How does a small helical protein grip a surface where aromatic rings lie among positive charges? Covering a ring usually pays, while stripping water from a charge has a cost. That was the problem posed by our target, a LexA repressor DNA-binding domain-containing protein from a Bacillota bacterium.

The target: MINNKKFELLETILEFINDNYFSPTTTELTNILDIETEEKTSELLKELENLGLIEKKHSKSRNLALTYKGRKLLSNNMR

The starting minibinder: HLSKKEKSEEEKERQKKIKRLKKELKEHQIKLPQLEKEYEKVKARKGNSKKKKEELELLEIMIDNVREVIKDKKRMIKELQ

Backbone model:
């Protein structure tokens, strides 16, 4: 089940990658979305990963990627 | 069951979505060779500084991301057609 905050996080990740062609860090996401702590951001990211909407490709920094499921979900809900 | 008007509106919305996906696909298809050229340009610089290595690694990440987006948008378009 995806709620407004998780959807906003997923959308922000996609928009960041579209603008920069690399993924945001947890710190950048926490600041952009004004989330209380990086720990809370990490929890939300784990939830998106459990839903199959994002994945971590490597151990390198900036390793977040949307899955096909995640990209399709956003495409269906965008104008 | 959807009415005739509702089916026509669904078809218009589907075509609108396809048009948007094709525009986004084209933008990424244009970006990819620009990134590939930049990668080769950086690779051709003399020396093997830490800065050069970091630039190449970031460009590799960017190229991989653009390639995945192209693949996924092509798939989404096919699924809607």
């Amino acid at each position: 089940m995806i709620n407004n905050k998780k959807f906003e996080l997923l959308e922000t990740i996609l928009e960041f990658i579209n603008d920069n062609y690399f993924s945001p860090t947890t710190t950048e996401l926490t600041n952009i979305l004004d989330i209380e702590t990086e720990e809370k951001t990490s929890e939300l990211l784990k939830e998106l990963e459990n839903l199959g909407l994002i994945e971590k490709k490597h151990s390198k920094s900036r390793n977040l990627a949307l899955t096909y499921k995640g990209r399709k979900l956003l495409s269906n809900n965008m104008r | 069951h959807l009415s005739k008007k509702e089916k026509s509106e669904e078809e218009k919305e589907r075509q609108k979505k396809i048009k948007r996906l094709k525009k986004e696909l084209k933008e990424h298809q244009i970006k990819l060779p620009q990134l590939e050229k930049e990668y080769e340009k950086v690779k051709a610089r003399k020396g093997n500084s830490k800065k050069k290595k970091e630039e190449l690694e970031l460009l590799e990440i960017m190229i991989d991301n653009v390639r995945e987006v192209i693949k996924d948008k092509k798939r989404m378009i096919k699924e809607l057609q």

Every structure and outcome here was computed, and none was confirmed by experiment. Each candidate carried substitutions in the best binder so far, which we will call the parent.

## Candidate 1

We begin with M62E, which replaced a methionine lying against the target's Tyr21 and Phe22. This form was predicted to perform far worse than the parent. No reliable bound arrangement emerged, plausibly because a carboxylate is costly to bury against rings.

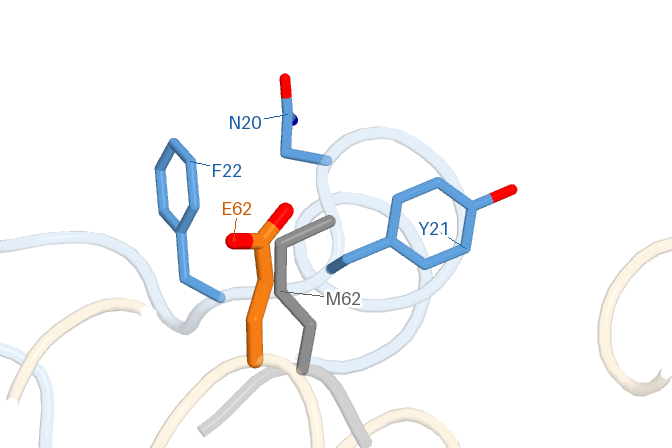
M62E beside target Asn20, Tyr21 and Phe22, with the old side chain gray, the new one orange and target residues blue. Dashes in these pictures mark polar contacts in a single prediction; the text goes by what most predictions agree on, which may be fewer bonds.

## Candidate 2

E68D/M76L changed a glutamate grazing target Lys57 and a methionine against target Tyr68, Arg71 and Lys72. This binder was predicted to engage more tightly, and became the parent. Its Asp68 formed a salt bridge with Lys57, while its Leu76 kept Tyr68 and Lys72 covered. Either the charge pairing or the more compact hydrophobe may have helped.

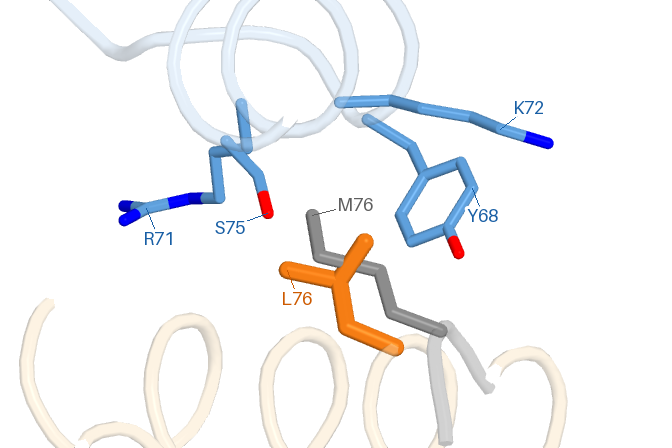
M76L among target Tyr68, Arg71, Lys72 and Ser75.

## Candidate 3

E24S replaced a glutamate with no lasting target contact. The computed verdict was a large improvement, and it was carried forward. Serine made no lasting contact either, leaving the gain without a direct explanation. Elsewhere, binder Leu76 reached target Arg71, and hydrogen bonds to the target's backbone rearranged.

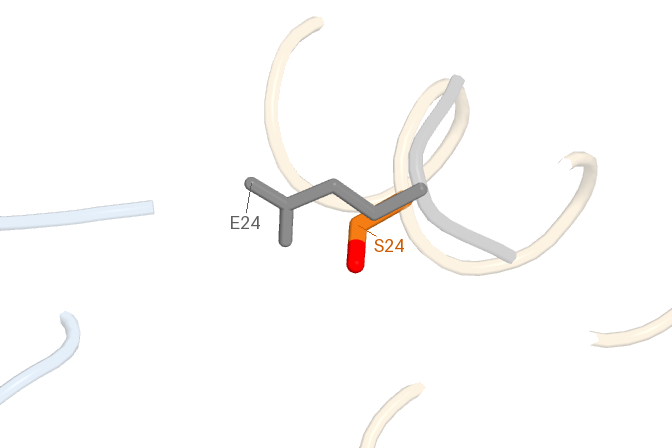
E24S, with no target residue near enough to draw.

## Candidate 4

In L21H/D64S/K73L, the old leucine had no steady partner, the aspartate engaged target Lys57 and His58, and the lysine hydrogen-bonded to target Arg79's backbone. This form was predicted to outperform the parent, and replaced it. Binder His21 gained a hydrogen bond to target Ser75, and binder Leu76 a backbone one to target Tyr68. These perhaps outweighed the bonds surrendered by the aspartate and lysine.

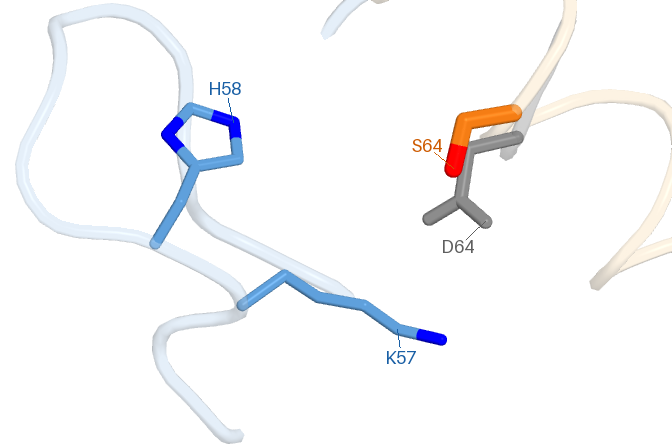
D64S beside target Lys57 and His58.

## Candidate 5

H28N/L76D/E79D altered a histidine on target Tyr21, a leucine nestled among target Tyr68, Arg71, Lys72 and Ser75, and a glutamate bonded to that same Tyr68 and Lys72. Modelled engagement was looser than the parent's. Binder Asp76 paired with Arg71, but the other new residues only skimmed their tyrosines. The new salt bridge apparently could not repay the lost packing.

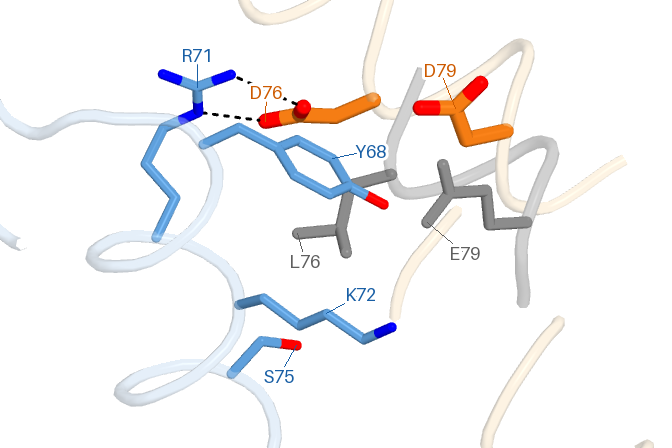
L76D/E79D among target Tyr68, Arg71, Lys72 and Ser75.

## Candidate 6

S24N/K31F/L76Y changed a serine grazing target Asn18, a lysine on target Tyr21, and that nestled leucine. The prediction was a severe impairment relative to the parent. No convincing complex formed, so crowding by the new rings is only a guess.

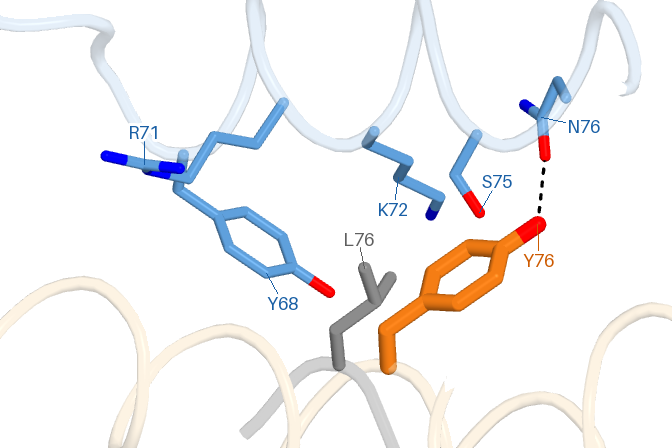
L76Y among target Tyr68, Arg71, Lys72, Ser75 and Asn76.

## Candidate 7

L58E/D72A/E79Q replaced a leucine on target Phe22 and acidic residues on target Tyr68. This form was computed to perform far worse than the parent. Its Glu58 left Phe22, and its Gln79 held Tyr68 but lacked the salt bridge to target Lys72. Losing ring cover and charge pairing may both have hurt.

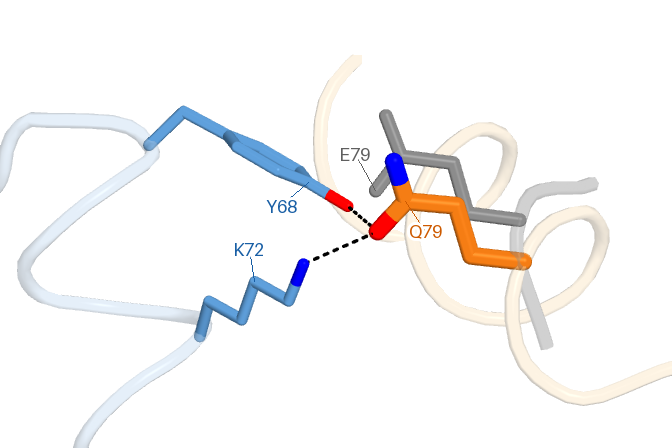
E79Q beside target Tyr68 and Lys72.

## Candidate 8

L58Q/L76I/E79D changed the leucine on target Phe22, plus the leucine and glutamate spanning target Tyr68 and Lys72. This binder was expected to hold less tightly than the parent. Its Gln58 merely brushed Phe22, and neither its Ile76 nor its Asp79 reached Lys72, suggesting that shape and reach mattered.

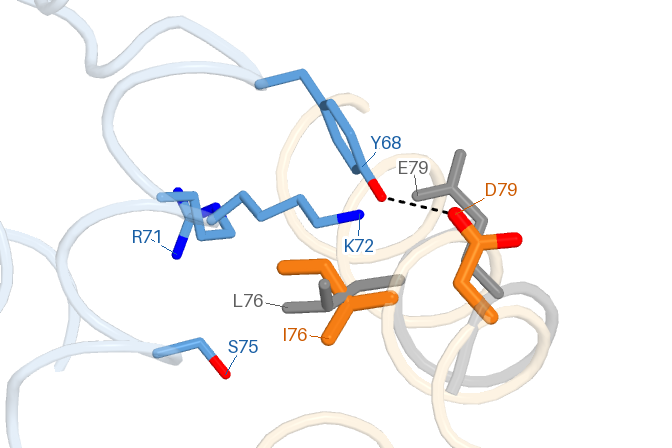
L76I/E79D among target Tyr68, Arg71, Lys72 and Ser75.

## Candidate 9

K17Y/M62K exchanged a lysine on target Ser75 and the methionine on target Tyr21 and Phe22. The computed verdict was a probable impairment. Binder Tyr17 made only glancing contact, while binder Lys62 still lay across the rings, perhaps at the price of partly burying its charge.

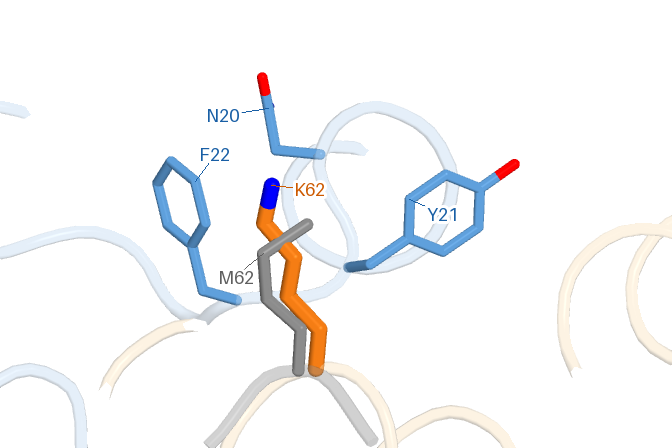
M62K beside target Asn20, Tyr21 and Phe22.

## Candidate 10

M62L/D72W/L76Q altered the same methionine, together with an aspartate and leucine resting on target Tyr68. Predicted performance fell far below the parent's. There was no trustworthy pose to inspect, though disturbing both aromatic patches at once could account for that.

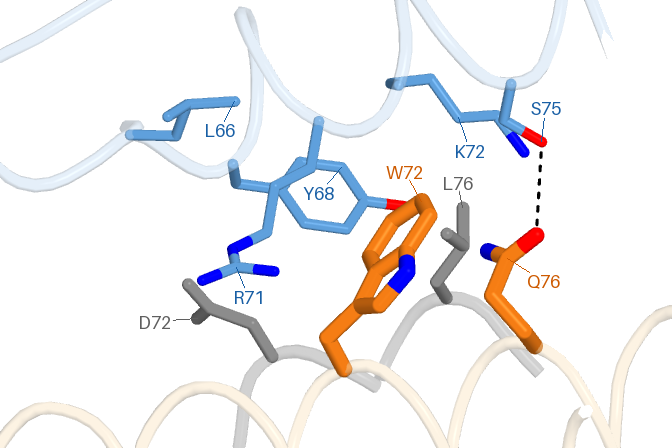
D72W/L76Q near target Leu66, Tyr68, Arg71, Lys72 and Ser75.

## Candidate 11

K31L/D72N replaced the lysine on target Tyr21 and the aspartate on target Tyr68. This binder was modelled as engaging far less tightly than the parent. Both new residues kept their tyrosines, but binder Lys17, Arg20 and His28 lost their packing, hinting that the first helix had shifted.

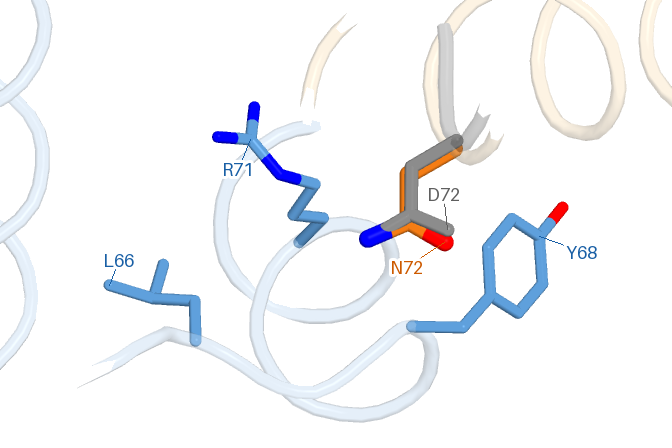
D72N beside target Leu66, Tyr68 and Arg71.

## Candidate 12

K31E/L76T changed that lysine on target Tyr21 and the leucine beside target Tyr68. A large impairment was predicted. The binder found no dependable placement; the reversed charge, the smaller polar threonine, or both might be responsible.

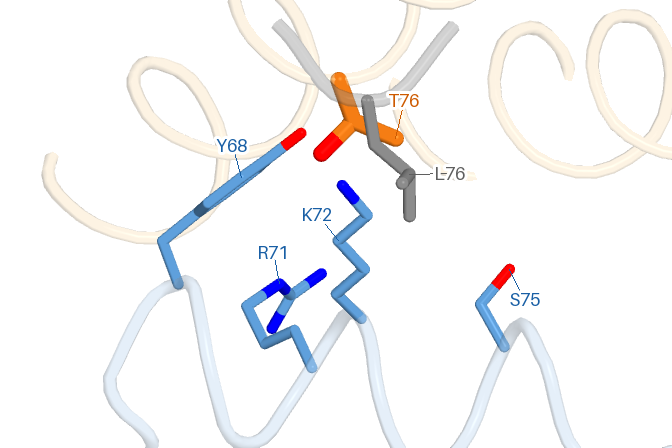
L76T among target Tyr68, Arg71, Lys72 and Ser75.

## Candidate 13

K31W/L73G/E79D took the lysine from target Tyr21, a leucine grazing target Arg71, and the glutamate paired with target Lys72. This form was expected to perform far worse than the parent. Its Trp31 still met Tyr21, but its Asp79 lost the salt bridge. Glycine may also have loosened the second helix.

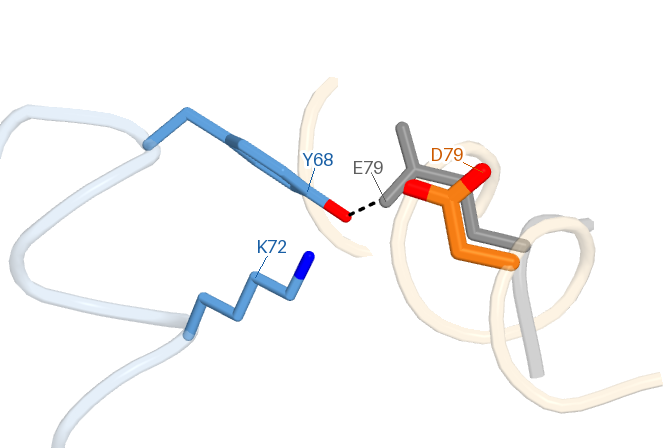
E79D beside target Tyr68 and Lys72.

## Candidate 14

L76F alone replaced the leucine among target Tyr68, Arg71, Lys72 and Ser75. Predicted binding was weaker than the parent's. The ring missed Ser75, and binder Lys17, His28 and Glu79 lost packing too. We might infer that the extra bulk pushed the surfaces apart.

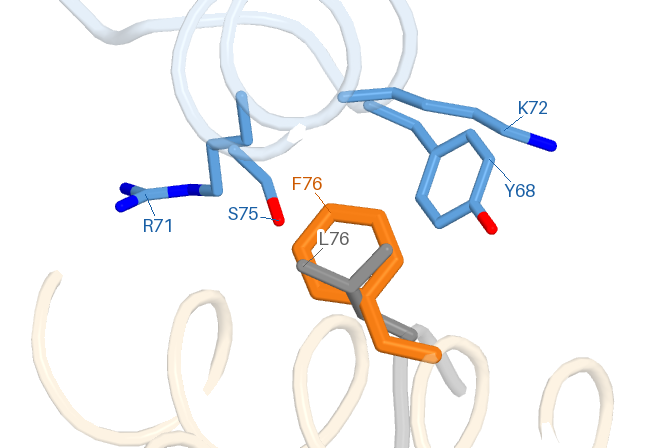
L76F among target Tyr68, Arg71, Lys72 and Ser75.

## Candidate 15

K17P/I61A changed the lysine on target Ser75 and an isoleucine on target His58. The calculation indicated a probable impairment. Both contacts vanished, as did binder Asn65's hydrogen bond to target Tyr21. Alanine was presumably too short, and proline may have distorted the first helix.

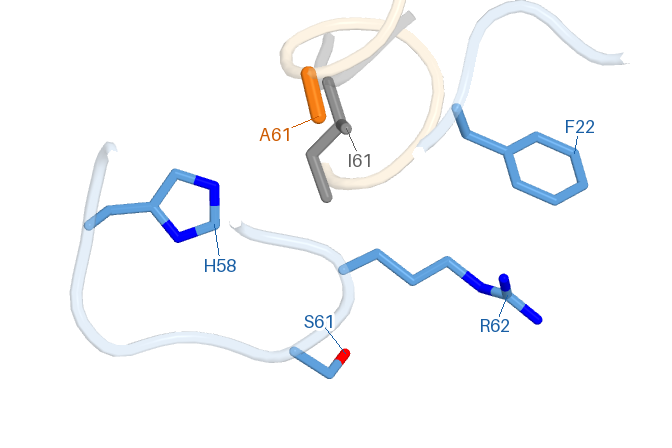
I61A near target Phe22, His58, Ser61 and Arg62.

## Candidate 16

K31R/L58M/L76F altered residues resting on target Tyr21, Phe22 and Tyr68, respectively. This form was modelled as performing far worse than the parent. Those contacts survived, but the packing losses seen with L76F alone returned. The steeper fall suggests a cost from the other substitutions that the contacts did not reveal.

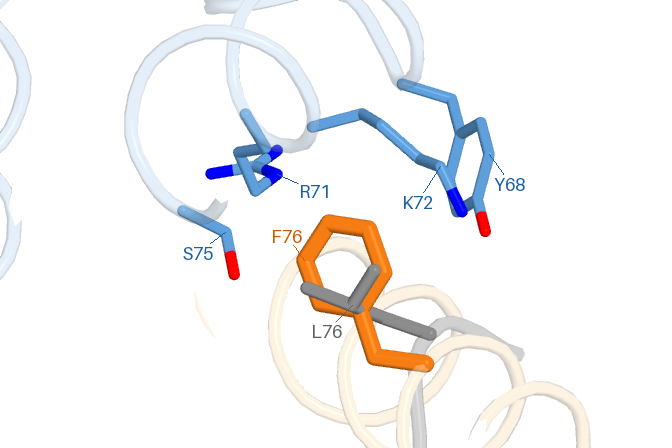
L76F beside target Tyr68, Arg71, Lys72 and Ser75.

## Candidate 17

H21N/V66I/L73K replaced the histidine bonded to target Ser75, a valine on target Tyr21, and the leucine grazing target Arg71. Computed engagement was far weaker than the parent's. The Ser75 bond and Tyr21 packing persisted, while binder Lys73 and Leu76 lay clear of Arg71. Charge repulsion is possible, but these modest changes hardly explain so large a drop.

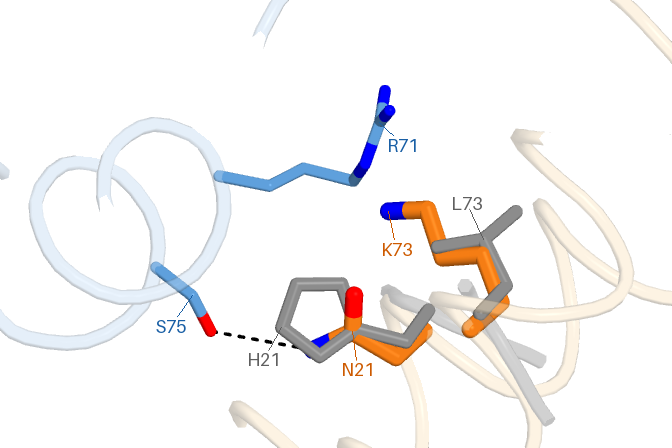
H21N/L73K near target Arg71 and Ser75.

## Candidate 18

N65T replaced an asparagine hydrogen-bonded to target Tyr21's backbone. The prediction was a probable wash, and the parent stayed. Threonine leaned against Tyr21 instead, apparently an even trade of hydrogen bonding for packing.

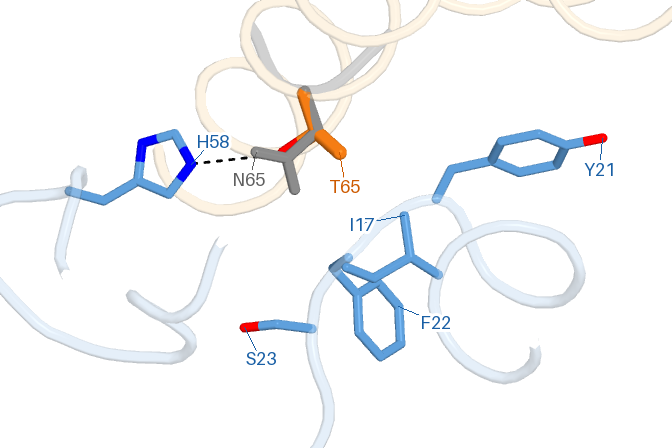
N65T near target Ile17, Tyr21, Phe22, Ser23 and His58.

## What the target wants

The best design was candidate 4, carrying L21H/E24S/D64S/E68D/K73L/M76L and predicted to bind far better than the start.

Its sequence: HLSKKEKSEEEKERQKKIKRHKKSLKEHQIKLPQLEKEYEKVKARKGNSKKKKEELELLEIMISNVRDVIKDLKRLIKELQ

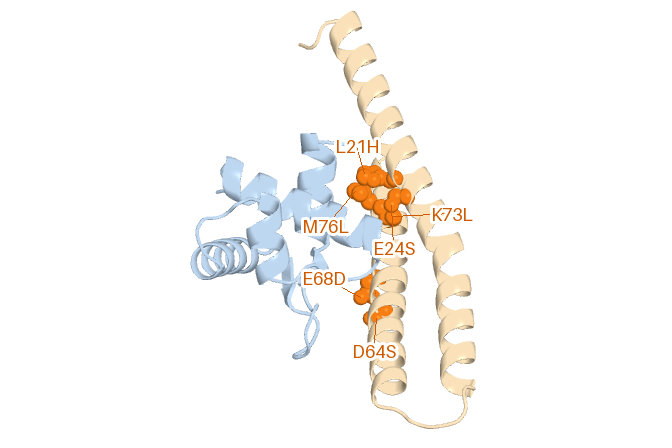
The final complex, with the target pale blue, the binder pale orange and side chains changed from the start as orange spheres.

So what should we take away? The predictions favored covering two aromatic patches. Over the target's Tyr21 and Phe22 lay the binder's nonpolar Leu58, Met62 and Val66, joined by its His28 and Lys31, while its Ile61 covered target His58. Glutamate at binder position 62 was strongly disfavored. Every candidate replacing Lys31 also fared far worse, although each carried other substitutions. Binder position 65 accepted asparagine or threonine.

Around the target's Tyr68, Arg71 and Lys72, the predictions favored a medium-sized hydrophobe, leucine, at binder position 76 and a long acidic side chain, glutamate, at 79. Phenylalanine at 76 hurt on its own; the case against polar residues there, or aspartate at 79, rests on combined substitutions. So does the case for keeping binder Asp72.

At the rim, the favored design paired its Asp68 with target Lys57 and its His21 with target Ser75, and candidates introducing proline or glycine into the helices fell behind. Finally, serine in place of glutamate at binder position 24 brought a large predicted gain with no steady contact of its own, so positions just outside the interface deserve attention too.